Researcher: The target is a bacterial TfoX N-terminal domain-containing protein.

Target sequence: MAYDKEIEARIKKVISPWKDRDEKKMFGGVCHLLNGKMFCGIYKNLLILRLGEEHSKDALKLPFVRPFDITGKPMKGWVMVGKEGFKGDHALRAWLNQARKYVRTL

Starting minibinder: GPEDFSLDGVDLETLPPSTLVVFFGMLMMRVNPHKMENGGRLSRAERRAVRRSLRRLRRLLRRFRDDPEARDVIEVIEEYLA

Co-folded model of the target and the binder:
């Protein structure tokens, strides 16, 4: 298994009441979508979040947050958070709500 | 194994380009460490699965020519498949 099932269970507790959700599993990870737009994913113990360009810049100032980098180029508007950055349920809920808020503007 | 690199059975047709770009990124995050962990190699079946997934992502991303991230990813995929 390439993703941490306990982290996924924690995510699902937060997002279970949200409407118009979908999930897709691929490449050993899980992606969660709202209205067809991915807002978060989990791969191993890394939380992938779509925060938008402005809030991603702020998030990247924090420890345990790094860009979602493909082939040496960061994807603007996306970050990866290490498990220390969402250790508490309060922090995890805050991250997920921030991503939800962003994708609802799209 | 090859299933770790496959998009078979995943419905991608209605996904926006930004999500398809992330799926490309997740695939590459899978490929690179796997090669390091397995003596720098993918099996023949794994290579076939990666190439098939990349071709599918490229086909879908080509529908979004106005998206600069989609264009960048298509270029990287083409270099990989060349």
């Amino acid at each position: 298994m390439a993703y941490d099932k306990e982290i996924e269970a924690r995510i699902k507790k937060v997002i279970s009441p949200w409407k118009d959700r979908d999930e897709k599993k691929m490449f050993g990870g899980v992606c969660h979508l709202l209205n067809g737009k991915m807002f978060c994913g989990i791969y191993k113990n890394l939380l992938i979040l779509r925060l938008g360009e402005e809030h991603s810049k702020d998030a990247l100032k924090l420890p345990f947050v790094r860009p979602f980098d493909i082939t040496g180029k960061p994807m603007k508007g996306w970050v990866m958070v290490g498990k220390e950055g969402f250790k508490g349920d309060h922090a995890l809920r805050a991250w997920l709500n921030q991503a939800r808020k962003y994708v609802r503007t799209l | 194994g090859p299933e770790d690199f496959s998009l078979d059975g995943v419905d991608l047709e209605t996904l926006p380009p930004s999500t398809l770009v992330v799926f490309f990124g997740m695939l590459m995050m899978r490929v690179n460490p796997h090669k390091m962990e397995n003596g720098g190699r993918l099996s023949r079946a794994e290579r076939r699965a990666v190439r098939r997934s990349l071709r599918r992502l490229r086909r879908l991303l080509r529908r979004f020519r106005d998206d600069p991230e989609a264009r960048d990813v298509i270029e990287v995929i083409e270099e990989y498949l060349a």

Modeller: All structures and outcomes here, including any statement about binding, are computed rather than measured.

Researcher: What does V21P/R30F do to the binder?

Modeller: It underperforms the starting design in silico by a wide margin. Both positions are in the binder's first helix, where V21 rests against target M75 and R30 against target Y43. The variant has no reliable placement on the target. Proline lacks the backbone NH a helix uses for hydrogen bonding, and phenylalanine gives up arginine's charge, so either change could be responsible.

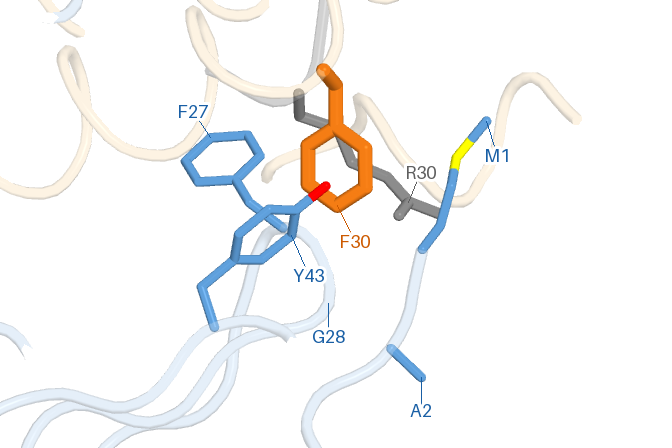
R30F is shown with target M1, A2, F27, G28 and Y43, with the old side chain gray, the new one orange and target residues blue. Dashes in these pictures mark polar contacts in a single prediction; the description keeps to bonds found in a majority of the models.

Researcher: What about D4L/F5A, in the binder's N-terminal loop?

Modeller: This variant underperforms in silico, so the starting design remains the parent sequence. D4 and F5 only graze target F27, with D4 also brushing target G28, yet the binding mode becomes uncertain once they are replaced. Such light contacts do not explain the result.

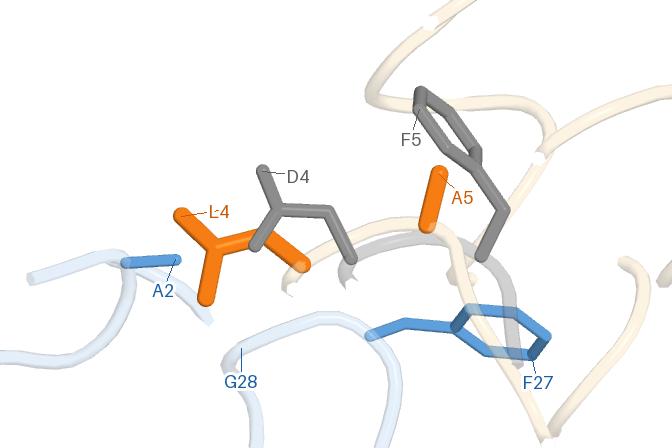
D4L/F5A is shown with target A2, F27 and G28.

Researcher: How does V22I compare?

Modeller: It ties with the parent sequence in silico and is not kept. V22, in the first helix, sits against a hydrophobic patch of target M38, F68, M75 and W78. Isoleucine meets the same residues, so its extra carbon appears to fit without adding anything.

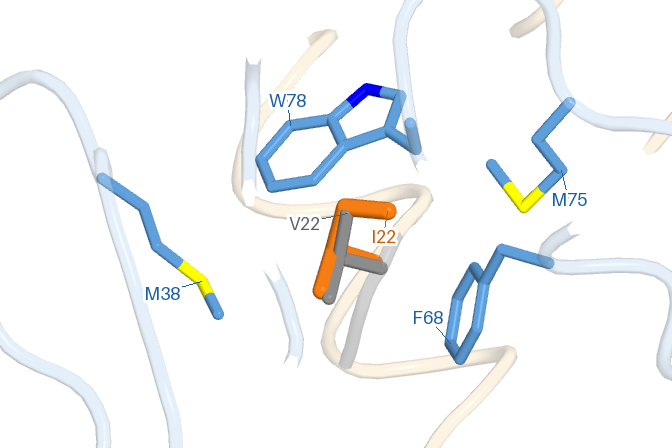
V22I is shown with target M38, F68, M75 and W78.

Researcher: And M26F, a turn further along that helix?

Modeller: M26F outperforms in silico and joins the parent sequence. The binder's methionine lies against target G29, C31 and I48. Phenylalanine keeps these and also reaches target F27, V30 and Y43. A flat, rigid ring probably covers this largely nonpolar surface better, especially where glycine leaves room. The gain comes despite lost hydrogen bonds from binder D11 to target K24 and from binder S18 to target R50.

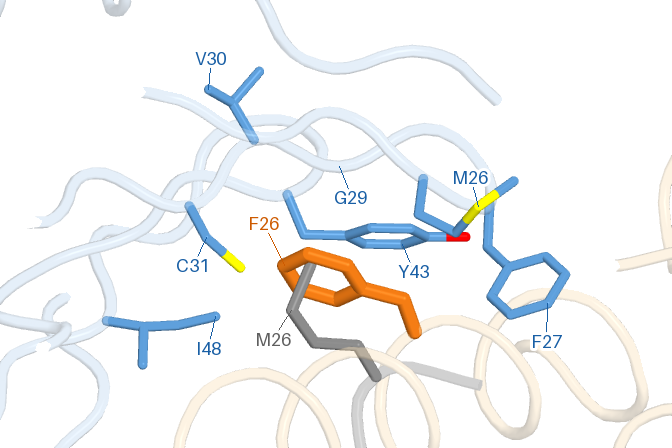
M26F is shown with target M26, F27, G29, V30, C31, Y43 and I48.

Researcher: What happens with T19E?

Modeller: It underperforms heavily in silico. T19, early in the first helix, makes only glancing contact with target C31, L33 and M38. Glutamate presses against M38, but the binder's loop loses its hold: L7 and V10 leave target M26, and L15 leaves target K24. A longer, charged side chain may disturb how the helix and loop sit together.

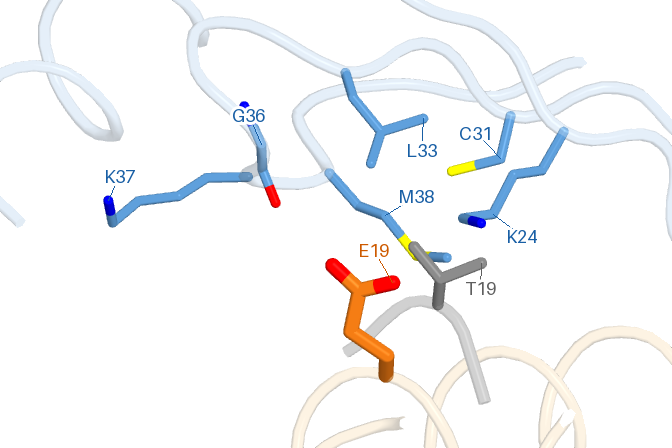
T19E is shown with target K24, C31, L33, G36, K37 and M38.

Researcher: Suppose the binder takes F26L.

Modeller: That underperforms in silico, and phenylalanine stays. Leucine still touches target F27 and Y43 but loses G29, V30, C31 and I48. Together with the methionine result, this suggests that the site rewards the breadth of a ring beyond hydrophobicity alone.

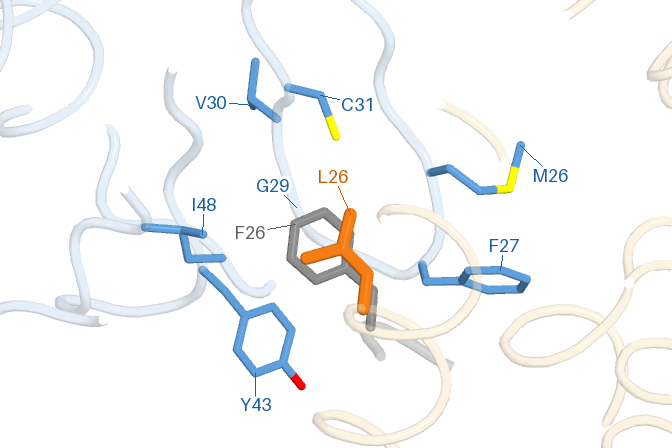
F26L is shown with target M26, F27, G29, V30, C31, Y43 and I48.

Researcher: How does S18E/V22A fare?

Modeller: In silico, the pair underperforms the parent sequence. Binder position 18 moves from target W78 to target R50, though the glutamate makes no predicted salt bridge there. Alanine at 22 keeps target W78 but gives up C31, M38 and F68. Thinner hydrophobic contact is a plausible cost, but this variant cannot separate the two changes.

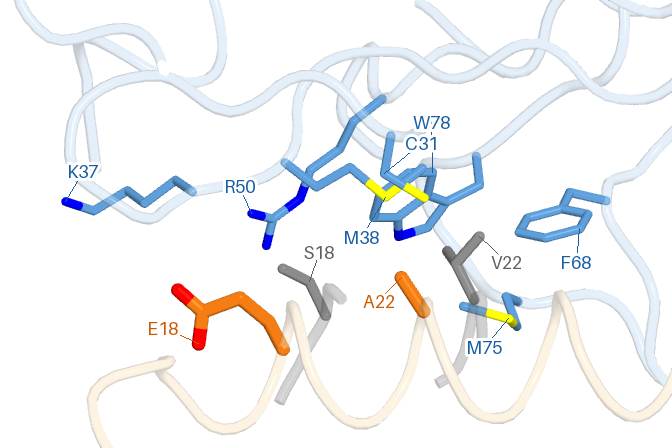
S18E/V22A is shown with target C31, K37, M38, R50, F68, M75 and W78.

Researcher: What does N32K do?

Modeller: It outperforms in silico, so the parent sequence now carries M26F/N32K. Neither asparagine nor lysine at this first-helix position touches the target consistently, which leaves the gain unexplained by contacts. Lysine generally suits a helix better than asparagine, so an effect on the binder's own structure is possible.

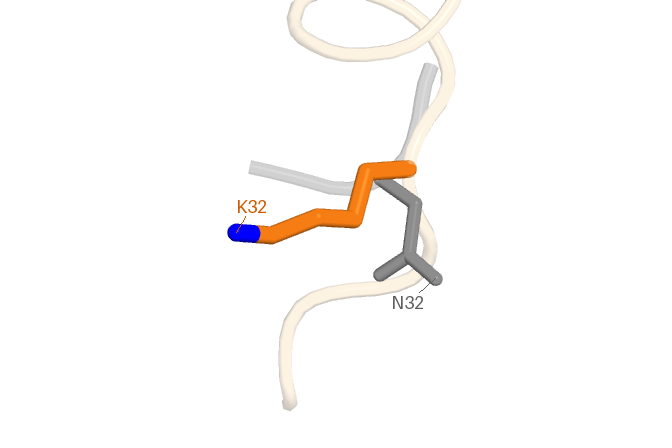
N32K is shown, with no target residue close enough to draw.

Researcher: And T19E on this parent sequence?

Modeller: Again it underperforms in silico by a large margin. Threonine here contacts target C31, whereas glutamate lies against target M38 and hydrogen-bonds to its backbone. The binder shifts, and its L7, V10 and L15 lose the same contacts with target M26 and K24 as before. The new bond apparently cannot make up for that.

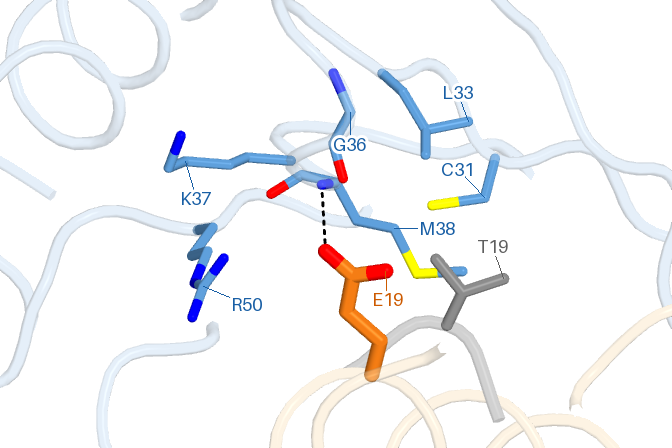
T19E is shown with target C31, L33, G36, K37, M38 and R50.

Researcher: What about V76F, in the binder's third helix?

Modeller: It performs about the same in silico, leaving the parent sequence unchanged. Valine skims T71 and K73 in a target loop. Phenylalanine settles against T71, and binder F24 and M28 reach target I70, but binder D72 and V73 lose their contacts with that loop. The exchange looks roughly even.

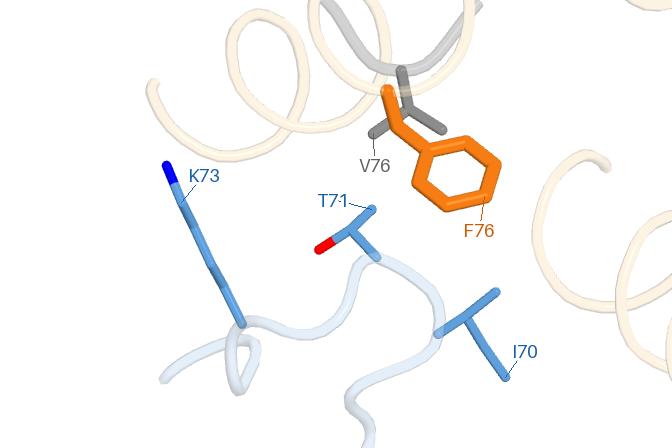
V76F is shown with target I70, T71 and K73.

Researcher: How does the combination T19E/F23W do?

Modeller: It underperforms in silico. Binder E19 trades threonine's contact with target C31 for a salt bridge to target K24. Binder F23 lies against target K24, M26, F27 and C31, while the bulkier tryptophan keeps only M26 and F27. The binder's loop loses its contacts as in the other T19E variants. The drop is smaller than with T19E alone, so it cannot simply be blamed on tryptophan.

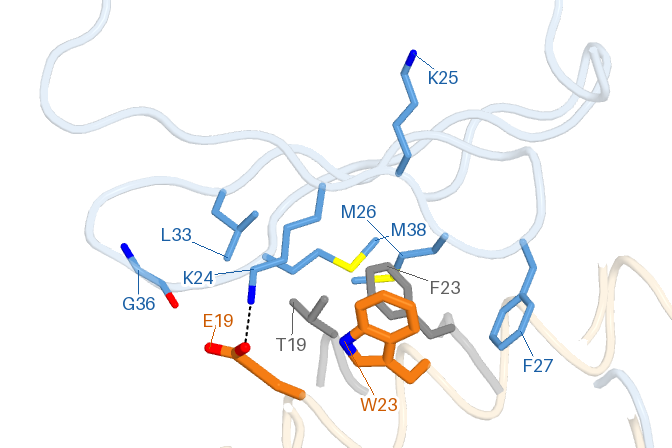
T19E/F23W is shown with target K24, K25, M26, F27, L33, G36 and M38.

Researcher: What comes of P16F, just before the first helix?

Modeller: The variant underperforms the parent sequence in silico. Proline touches target L33, while phenylalanine leans on target K37. Nearby, binder L15 loses target K24, T19 loses target C31 and F23 loses target F27. Proline's constrained backbone may help set the path from loop into helix, which a larger ring cannot do.

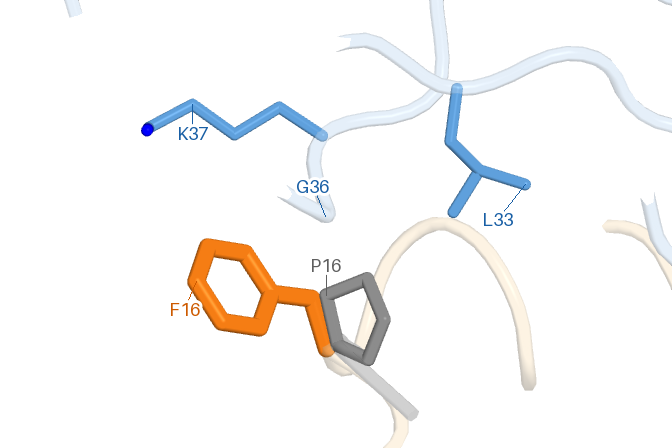
P16F is shown with target L33, G36 and K37.

Researcher: What does V22A do by itself?

Modeller: On this parent sequence it underperforms in silico and is not kept. Alanine retains target W78 but loses C31, M38 and F68. Hydrogen bonds appear from binder D11, S18 and T19 to target K24, R50 and M38, respectively. In this setting they do not seem to repay the lost nonpolar contact.

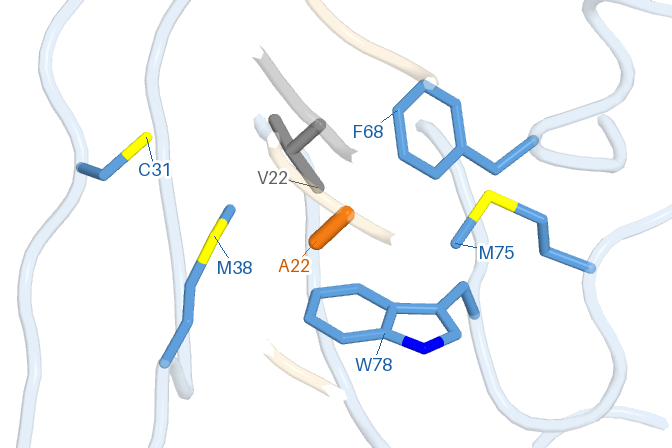
V22A is shown with target C31, M38, F68, M75 and W78.

Researcher: And D4V?

Modeller: It comes out level in silico, so aspartate stays. Either side chain only brushes target F27 from the binder's loop, which suggests that the charge here matters little.

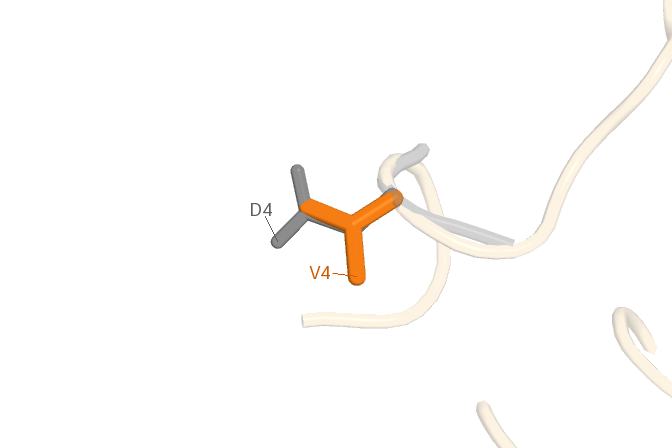
D4V is shown, with no target residue close enough to draw.

Researcher: How does V22A/P33M compare?

Modeller: This pair outperforms in silico, and both changes enter the parent sequence. Alanine again keeps only target W78. Binder P33 has no stable target contact, whereas methionine reaches target Y43. The binder shifts, with its V10 and D11 engaging target K24 and its P16 moving to target G36. Since V22A alone hurts the same parent sequence, P33M is the likely source of the gain, perhaps by adding contact and removing a proline from the helix. Whether alanine helps in this new position is unknown, as there is no variant with P33M alone.

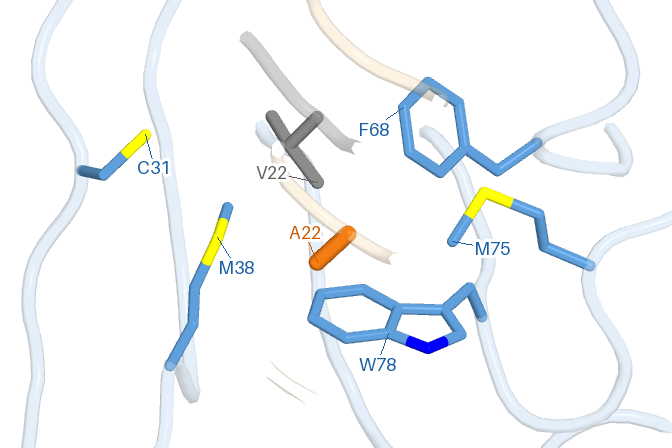
V22A is shown with target C31, M38, F68, M75 and W78.

Researcher: What is the effect of F23L?

Modeller: It underperforms sharply in silico. The binder's phenylalanine spans target K24, M26, C31 and M38, while leucine reaches only M26. Binder V10 also loses target K24. Phenylalanine seems to have the size and shape to bridge these strand residues, since neither leucine nor the earlier tryptophan keeps the full set.

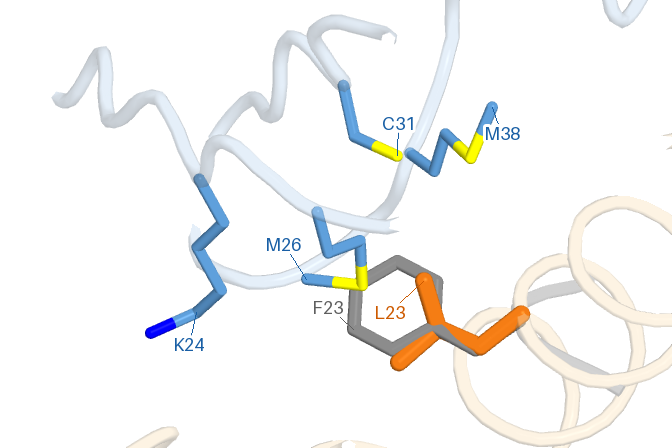
F23L is shown with target K24, M26, C31 and M38.

Researcher: And reversing a charge with R30E?

Modeller: In silico, that greatly underperforms the parent sequence. Binder R30 lies along target F27 and Y43 and hydrogen-bonds to the backbone of F27. Glutamate still touches both, but bonds to Y43 instead. It cannot donate a hydrogen bond to a backbone carbonyl as arginine can, and a negative charge suits aromatic faces less well. Both may contribute, along with binder F23 losing target M38 and binder M29 losing target I48.

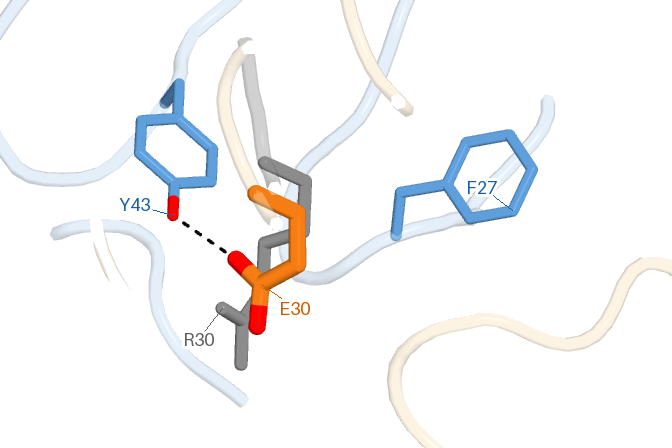
R30E is shown with target F27 and Y43.

Researcher: What about P16S?

Modeller: Serine underperforms proline by a wide margin in silico. Binder P16 now rests against target G36, while serine only grazes G36 and K37. Further along, binder M29 loses target F68. With both a large and a small replacement faring worse, proline's rigidity is a reasonable explanation.

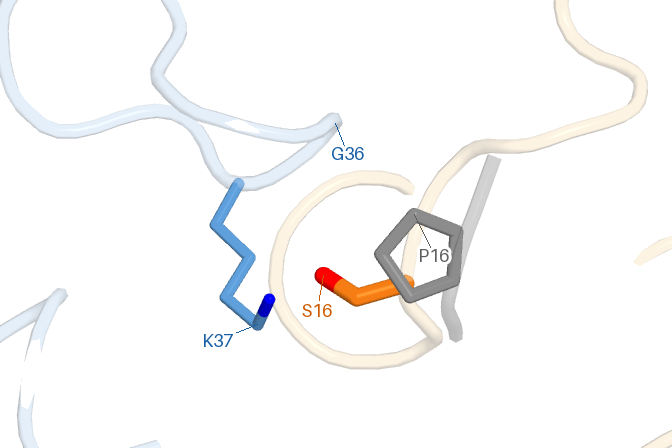
P16S is shown with target G36 and K37.

Researcher: How does A22E fare?

Modeller: It underperforms severely in silico, and the parent sequence stands. Alanine touches target W78, but with glutamate no dependable binding mode emerges. The surrounding patch accommodates valine, isoleucine or alanine, so the likely problem is burying a charge among nonpolar residues.

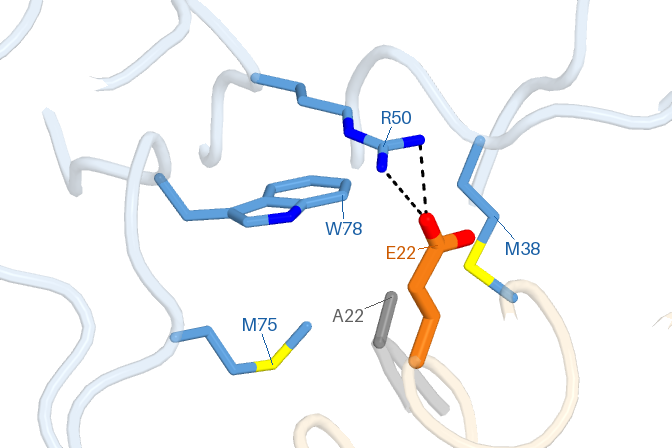
A22E is shown with target M38, R50, M75 and W78.

Researcher: Which design is best overall?

Modeller: The one carrying V22A/M26F/N32K/P33M. It far outperforms the starting design in silico, and its interface is predicted with confidence.

Final sequence: GPEDFSLDGVDLETLPPSTLVAFFGFLMMRVKMHKMENGGRLSRAERRAVRRSLRRLRRLLRRFRDDPEARDVIEVIEEYLA

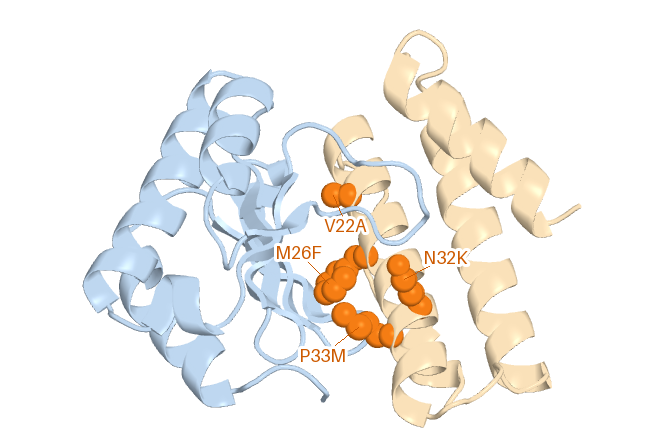
The whole final complex is shown with the target pale blue, the binder pale orange and side chains that differ from the start as orange spheres.

Researcher: What does this target want from a binder?

Modeller: The predictions favor a helix that lays hydrophobic side chains across the target's strands. Phenylalanine is preferred at binder position 23, over target K24, M26, C31 and M38, and at position 26, over target G29, C31, I48 and their neighbors. Position 22 suits a small or branched nonpolar residue facing target W78, with alanine favored only alongside P33M. Binder M29, R30 and M33 gather around target Y43, and the arginine also bonds to the backbone of target F27. Lysine is favored at binder position 32, without any steady contact.

At the helix's other end, the predictions favor proline at 16 and threonine at 19, with binder L7, V10, D11 and L15 holding the loop against target K24, M26 and F27. They disfavor glutamate at binder positions 19, 22 and 30, leucine in place of either central phenylalanine, and replacing P16 with serine or phenylalanine. A new hydrogen bond or salt bridge is not enough to predict stronger binding when the surrounding nonpolar contacts are lost.